# Tuning an antibody against a CopY family regulator

The starting design is an antibody Fv that sits across a helix and the neighboring strands of a CopY family transcriptional regulator from Eubacteriales. All structures and binding outcomes here are computed, and none has been tested by experiment.

Target: MGNNDNIKRLPDAELEIMKELWAAGEPLTRPQLEQRLARKSWTSTTLLALLARLESKGFVSRQKQGKGYLYAAAVTRQEYLPVESRSALGRMFGGSARNLVAALAETHALSDTDIDELAAYLEQLRRKG

Starting design: VH: QVQLQQSGAELVKPGASVKLSCKASGYTFTIFSMYWVKQRPGQGLEWIGEITPGNGETNFNEKFKSKATLTVDKSSSTAYMQLSSLTSEDSAVYYCTRGLLMDYWGQGTLVTVSA VL: DIQMTQSPASLSVSVGETVTITCRASENIYNLVAWYQQKQGKSPQLLVYAADKLEDGVPSRFSGSGSGTQYSLKINSLQSEDFGSYYCQHYDEGTITFGGGTKLEIK

Backbone model:
């Protein structure tokens, strides 16, 4: 399917663009994408530079249509999530999933519902394994 | 690994046409526009045009609109440029390169137009 | 149509020196500038994009700067592998324009 082994973590600005493309679910013109990112106060030329970089990384397709161009995600959110998850785990938790969960529990970021769901999912993984 | 493999050198007569190829590998061909660039011996780089492989739409430097025709074959991940009505001014190395930032380039194809 | 005027056309320098190559656009191009290196007999390689962003894998002795109509590529402490030709380029959604190039030669 994709080149998951070649997918690298994105800088925050580039990830913000990808989040908007994933949310739209359809190709967007640069002005449409600029409107969706209005809170960033980026100029349209800044957005073009970031889109060009995302194209070079294989995250965005750039398609001429008539006199303009359409931009679409070429890497799905589902393909990207493991990259972001592994990076966070490695950088902040030494590769220890236990340490990540402990940190979330320490800050009360895990509800009882979250704990039940995680436990059920982990049991499912163990049975397959 | 991204690779753009261009066809071999061409020796052609004035007035003829030539069709150059650029075979892409190591990435999804249809997500990157393909660009073509001319370089005469000892001279600088000149943009010819671009093609969007997914739909075949093109955009040309006005200077080359009547000289170059760009096409793609998605099934073989290959881009083509045909140069028509060749003159000595068309003797050059022609590069294919991908994407707006042109981060990967083919090795170039030398075209020599001589009587 | 945007024109890119690059200077100098050639430059003879020694290893270890610092070099600045300039590119002037005919109008404001809003930092949509890339710089390429072409070694003798090879294809161009991207060095800098968006005027001042260094491409991955490019040594930090390279840097880009500028705004408006004036842009520069600086090479600190030249190495022997840095000799060759350098090109600025304006890129935009509809147009690509290269500068005339700068040939960087060993003195």
């Amino acid at each position: 399917m994709g080149n998951n082994d070649n997918i690298k973590r994105l800088p925050d600005a580039e990830l913000e663009i990808m989040k908007e493309l994933w949310a739209a679910g359809e190709p967007l013109t640069r002005p449409q994408l600029e409107q969706r990112l209005a809170r960033k106060s980026w100029t349209s030329t800044t957005l073009l530079a970031l889109l060009a970089r995302l194209e070079s990384k294989g995250f965005v397709s750039r398609q001429k249509q008539g006199k303009g161009y359409l931009y679409a995600a070429a890497v799905t959110r589902q393909e990207y999530l493991p990259v972001e998850s592994r990076s966070a785990l490695g950088r902040m938790f030494g590769g220890s999933a236990r340490n990540l969960v402990a940190a979330l529990a320490e800050t009360h970021a895990l509800s009882d519902t979250d704990i039940d769901e995680l436990a059920a999912y982990l049991e499912q993984l163990r049975r397959k394994g | 690994q991204v690779q753009l493999q261009q066809s071999g050198a061409e020796l052609v007569k004035p007035g003829a046409s030539v069709k150059l190829s650029c075979k892409a590998s190591g990435y999804t061909f249809t997500i990157f526009s393909m660009y073509w660039v001319k370089q005469r011996p000892g001279q600088g780089l000149e943009w010819i045009g671009e093609i969007t492989p997914g739909n075949g739409e093109t955009n040309f430097n006005e200077k080359f609109k009547s000289k170059a025709t760009l096409t793609v074959d998605k099934s073989s991940s290959t881009a083509y440029m045909q140069l028509s009505s060749l003159t000595s001014e068309d003797s050059a190395v022609y590069y294919c390169t991908r994407g707006l930032l042109m981060d990967y380039w083919g090795q170039g194809t030398l075209v020599t137009v001589s009587a | 149509d945007i024109q890119m005027t690059q200077s100098p056309a050639s430059l003879s320098v020694s290893v270890g020196e610092t070099v600045t190559i300039t590119c002037r656009a005919s109008e404001n191009i809003y930092n949509l500038v890339a710089w390429y290196q072409q070694k003798q007999g090879k294809s161009p390689q991207l060095l800098v994009y968006a005027a001042d962003k260094l491409e991955d894998g490019v040594p930090s002795r390279f840097s880009g700067s500028g705004s408006g109509t004036q842009y520069s590529l600086k090479i600190n402490s030249l190495q022997s592998e840095d000799f060759g030709s350098y090109y600025c380029q304006h890129y935009d959604e509809g147009t690509i324009t290269f500068g005339g190039g700068t040939k960087l030669e060993i003195k």

H: and L: mark the antibody's heavy and light chains, each numbered sequentially, and residues without a prefix belong to the target.

CDR-H1 and CDR-H2 lie along the strands, where H:E50 forms a salt bridge with R62. CDR-H3 rests two leucines on the helix around A52. The light chain covers the same helix from T45 to R53 and reaches R30 with H:E50's fellow acid L:E93. Each variant is compared with the baseline, the best design up to that point.

## H:S33N/H:T52S

H:S33 in CDR-H1 hydrogen-bonds to the R62 backbone. H:T52 in CDR-H2 rests on Q63 and bonds to the K64 backbone. Against the starting design, predicted binding is better, and this variant becomes the baseline.

H:N33 makes only glancing contacts, while H:S52 does everything the threonine did. Nearby, H:E57 gains contact with Q65 and a bond to the G66 backbone. The loop may settle better along the strand, though neither mutation can be credited alone.

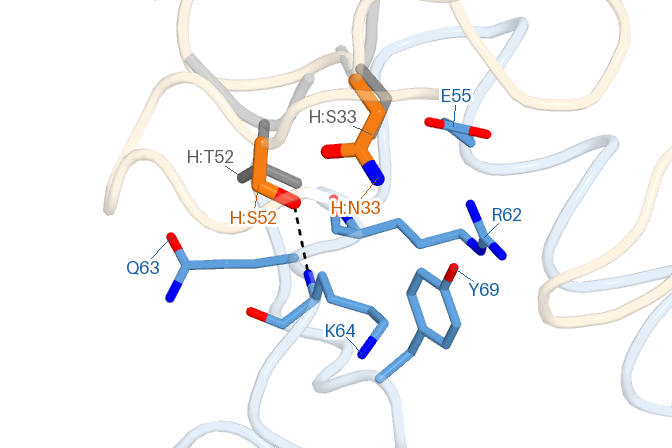
H:S33N/H:T52S beside E55, R62, Q63, K64 and Y69, with old side chains in gray, new ones in orange and target residues in blue. Here and below, any dashes link polar atoms that lie close in one sampled model; some don't hold up in repeat predictions, and the text doesn't count them.

## H:I31W/H:F32I

In CDR-H1, H:I31 lies against S61 and A74, and H:F32 against the target's E55. The variant shows a predicted gain in affinity, and both mutations are kept.

H:W31 holds the same partners and adds a backbone-to-backbone hydrogen bond with R62, while H:I32 still meets E55. In CDR-H3, H:L100 reaches L48 and H:D103 bonds to S56. The broad indole may seat the loop more snugly on the strand.

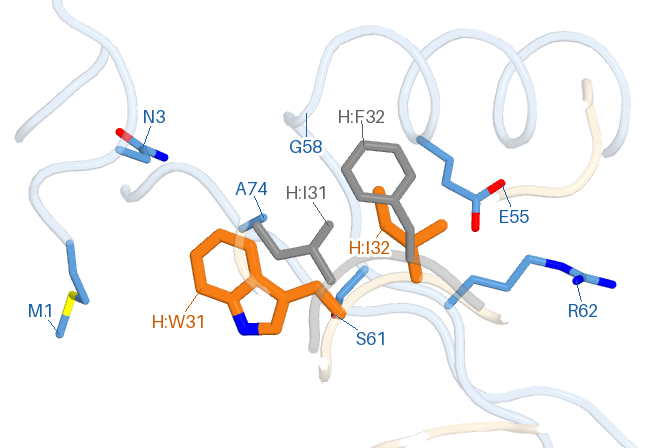
H:I31W/H:F32I with E55, G58, S61, R62 and A74.

## H:L101N/H:D103E

Both positions are in CDR-H3, where H:L101 touches A52 and H:D103 bonds to S56. The pair is predicted to be strongly affinity-reducing and is dropped.

The new residues keep those contacts, but the L:D56 salt bridge to R53 and two CDR-H2 contacts disappear. A polar amide is plausibly a poor replacement for leucine against alanine, though the longer acid could also shift the fit.

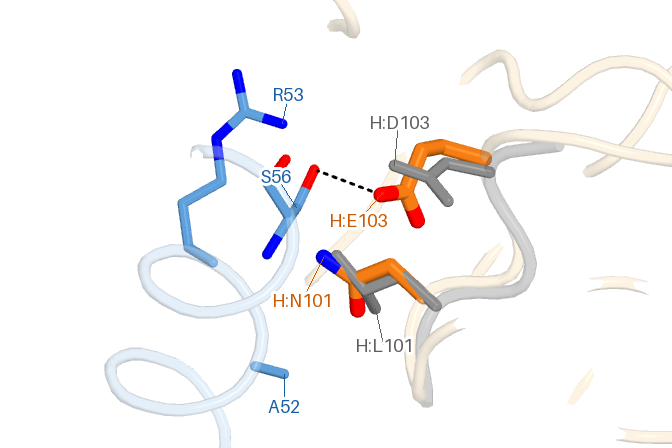
H:L101N/H:D103E near A52, R53 and S56.

## H:N59R/H:G99D

H:N59 in CDR-H2 touches K64 and bonds to Y69, while H:G99 in CDR-H3 just grazes E55. Modelled binding is far worse than the baseline's.

No reliable pose emerges, so there are no new contacts to read. Both mutations could bring like charges together, arginine near K64 and aspartate near E55.

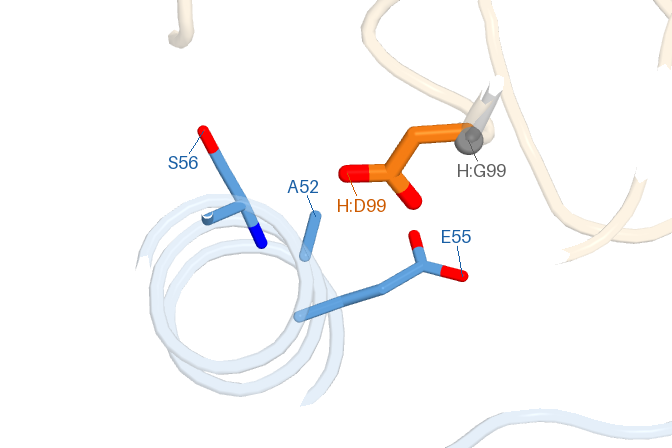
H:G99D near A52, E55 and S56, with the variant laid onto the earlier design's pose.

## H:G54R/L:L32V

H:G54 in CDR-H2 brushes Q63, and L:L32 in CDR-L1 sits on T45 and A49. The computed result is a large loss in affinity.

This complex also lacks a dependable pose. Glycine may allow a turn that arginine strains, or valine may be too short to cover the helix.

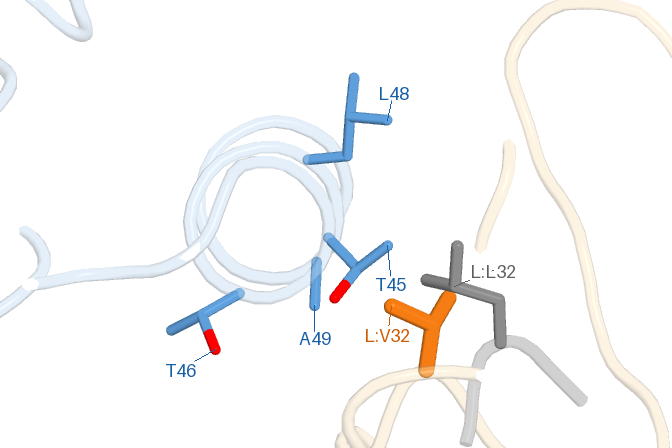
L:L32V near T45, T46, L48 and A49.

## L:Y30D/L:G94D

L:Y30 in CDR-L1 leans on T45, and L:G94 in CDR-L3 hardly reaches R62 and Y69. These mutations are predicted to enhance affinity, and they join the baseline.

L:D30 adds a hydrogen bond to T45, L:D94 rests against Y69, and H:L101 picks up R53. Either new contact could help, and extra negative charge may suit a site rich in arginine and lysine.

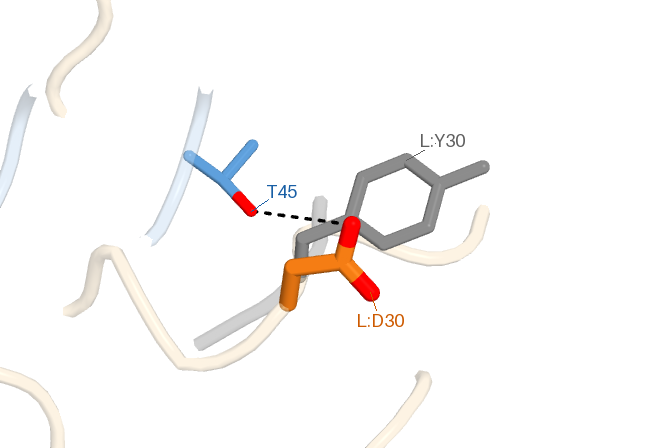
L:Y30D beside T45.

## L:D30G/L:Y49T

L:D30 bonds to T45, and the framework residue L:Y49 both lies against R53 and bonds to it. Predicted binding is about equivalent, so the baseline stands.

Glycine all but lets go of T45. L:T49 keeps a hydrogen bond to R53, but the ring contact and the L:D56 salt bridge are gone. Gains elsewhere, including a salt bridge from H:E57 to K64, may compensate.

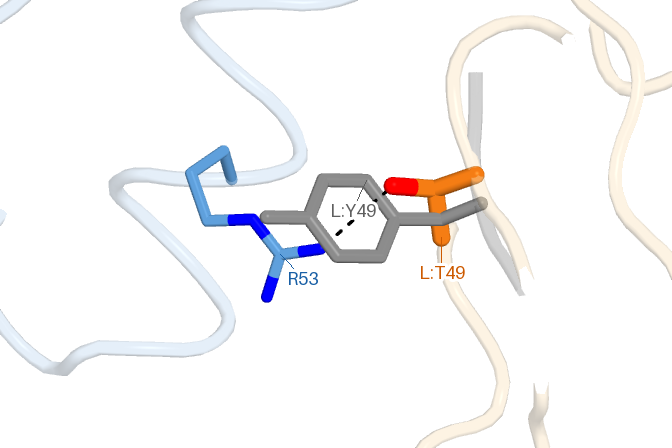
L:Y49T beside R53.

## H:S52Y/H:L100I

H:S52 touches Q63 and bonds to the K64 backbone. H:L100 spans L48, A52 and R62, with its backbone bonded to E55. The variant shows a predicted loss in affinity and is set aside.

H:Y52 bonds to Q63 in place of the K64 backbone, and H:W31 trades its R62 bond for one to S61. H:I100 keeps A52 and E55 but loses L48 and R62. Isoleucine's earlier branch may shorten its reach, while tyrosine may nudge the loops out of position.

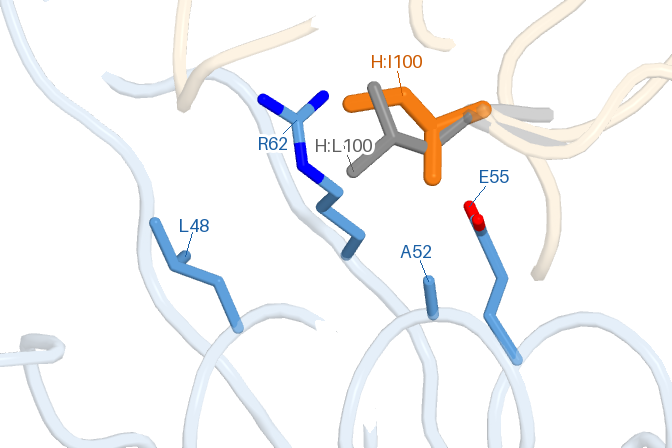
H:L100I among L48, A52, E55 and R62.

## H:T58V/H:G99A

H:T58 in CDR-H2 has only slight contact with K64, as H:G99 does with E55. The pair is predicted to be roughly affinity-neutral and is not adopted.

H:V58 remains peripheral, and H:A99 now presses on E55. There appears to be room for a methyl group here, with little reward for it.

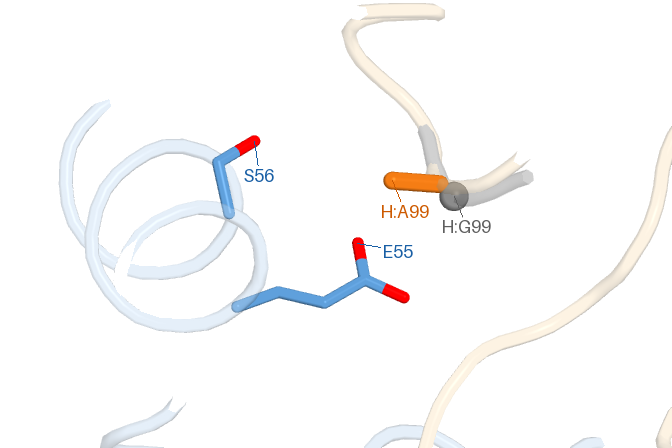
H:G99A near E55 and S56.

## H:I32F/L:E55Q

H:I32 touches the target's E55, while L:E55 in CDR-L2 forms a salt bridge with R53. Modelled binding is about the same, leaving the baseline in place.

The restored phenylalanine still meets E55, and L:Q55 holds R53 through a neutral hydrogen bond. H:R98 loses its bond to the S56 backbone, and H:L101 slips off R53. With L:D56 still beside R53, one acid may be enough.

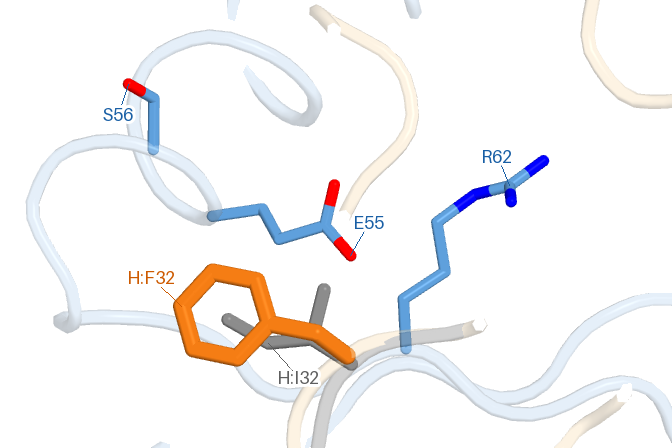
H:I32F near E55, S56 and R62.

## H:I32V/H:G99D

Both H:I32 and H:G99 face the target's E55, the glycine only marginally. The prediction is a large loss in affinity.

No trustworthy pose is found. Both variants carrying H:G99D have now lost their pose, whereas alanine was tolerated. That suggests crowding or repulsion at E55, although the aspartate has never been tried alone.

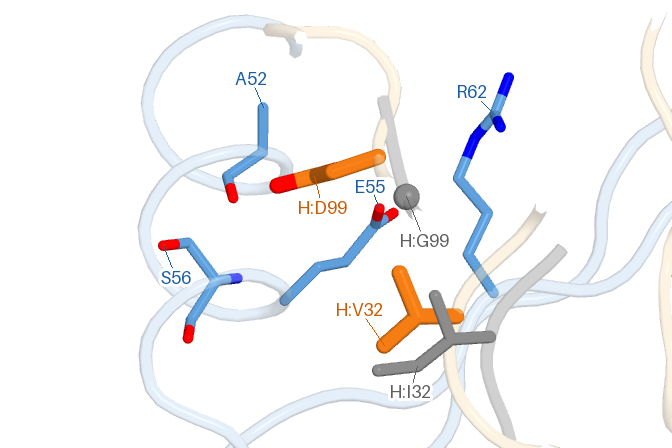
H:I32V/H:G99D near A52, E55, S56 and R62.

## H:Y35F/H:D103S

H:Y35 in CDR-H1 hydrogen-bonds to R62, and H:D103 to S56. The mutations are computed to be about affinity-neutral and are not carried forward.

Without the hydroxyl, H:F35 scarcely contacts R62. H:S103 preserves the S56 bond, and H:L101 also reaches S56. Neither the hydroxyl nor the charge seems essential in this combination.

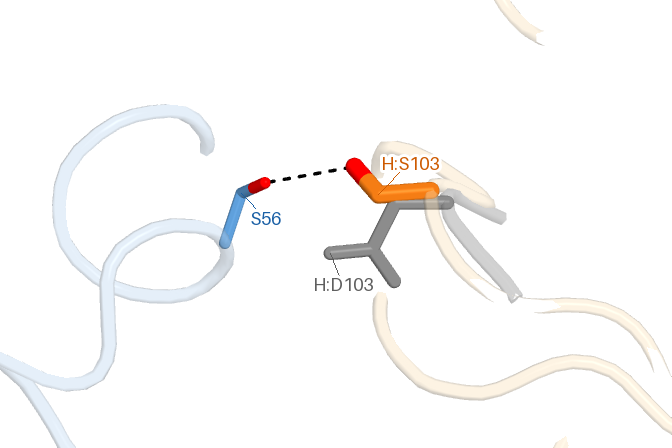
H:D103S beside S56.

## H:G54S/H:L101F

H:G54 skims Q63, and H:L101 lies over A52 and R53. Predicted binding is far worse than the baseline's.

The pose is too uncertain to interpret. Phenylalanine may be too bulky against the helix, or the CDR-H2 turn may need glycine. Each position has now appeared in two steep predicted losses, always alongside another mutation.

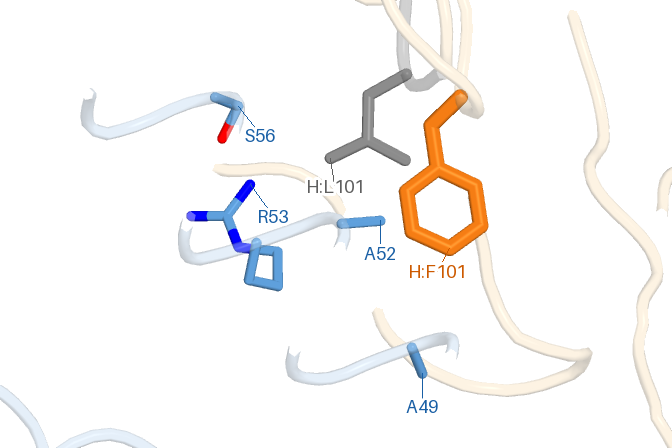
H:L101F near A49, A52, R53 and S56.

## H:E50R/H:G99A

H:E50 in CDR-H2 pairs with R62, and it both touches and bonds to Y69. H:G99 grazes E55. The variant shows a large predicted loss in affinity.

H:R50 keeps Y69 but gives up the salt bridge and places positive charge near K64. H:E57 loses Q65 and G66, and H:L100 loses R62. A new salt bridge from L:D94 to K64 does not make up for this. Since H:A99 was tolerated earlier and again rests on E55, the charge reversal is the likely cause.

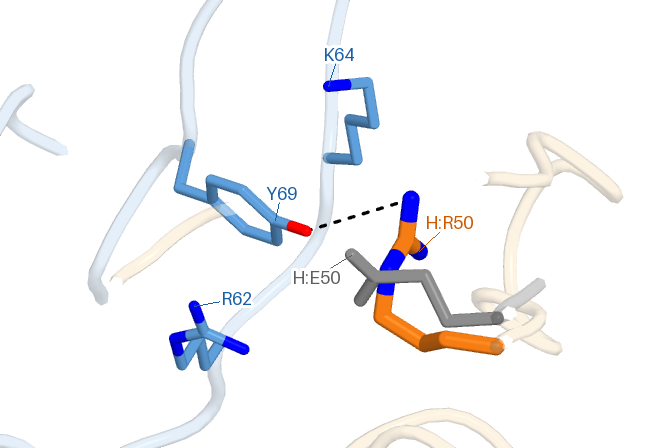
H:E50R among R62, K64 and Y69.

## H:S52G/L:D30T

H:S52 holds Q63 and the K64 backbone, and L:D30 bonds to T45. The pair is predicted to be affinity-reducing and is dropped.

H:G52 has no stable target contact, and L:T30 touches T45 without bonding to it. An earlier variant gave up that bond at no net predicted cost, so losing the serine is the more likely explanation.

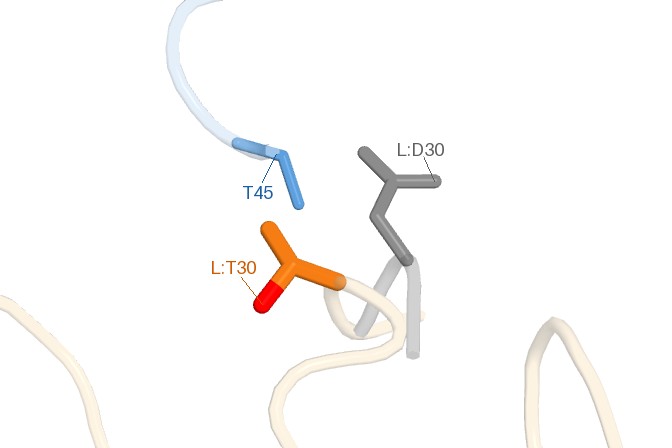
L:D30T beside T45.

## What this target wants

The best design carries H:I31W/H:F32I/H:S33N/H:T52S/L:Y30D/L:G94D. Its interface is modelled with confidence, and its predicted binding is far better than the starting design's.

Final design: VH: QVQLQQSGAELVKPGASVKLSCKASGYTFTWINMYWVKQRPGQGLEWIGEISPGNGETNFNEKFKSKATLTVDKSSSTAYMQLSSLTSEDSAVYYCTRGLLMDYWGQGTLVTVSA VL: DIQMTQSPASLSVSVGETVTITCRASENIDNLVAWYQQKQGKSPQLLVYAADKLEDGVPSRFSGSGSGTQYSLKINSLQSEDFGSYYCQHYDEDTITFGGGTKLEIK

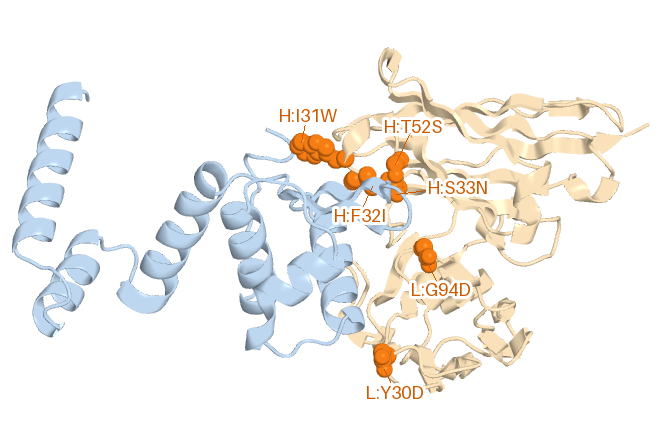
The whole final complex, with the target in pale blue, the binder in pale orange and side chains that differ from the start as orange spheres.

Along the strands, the predictions favor an acid at H:50 to pair with R62, a small hydroxyl side chain at H:52 to bond with the K64 backbone, and tryptophan at H:31 over S61 and A74. Along the helix, they favor leucines at H:100, H:101 and L:32.

Around those residues, the best design offers acids and hydrogen-bond partners. L:Y49, L:E55 and L:D56 surround R53, L:E93 pairs with R30, and L:D94 meets Y69. Some of these outer contacts appear interchangeable, and H:32, H:35, H:58, H:103 and L:30 also tolerate some change.

The predictions argue most clearly against arginine at H:50 and aspartate at H:99, where glycine or alanine fits. More tentatively, because the mutations came in pairs, they favor keeping glycine at H:54 and avoiding arginine at H:59, tyrosine or glycine at H:52, and polar or aromatic replacements at H:101.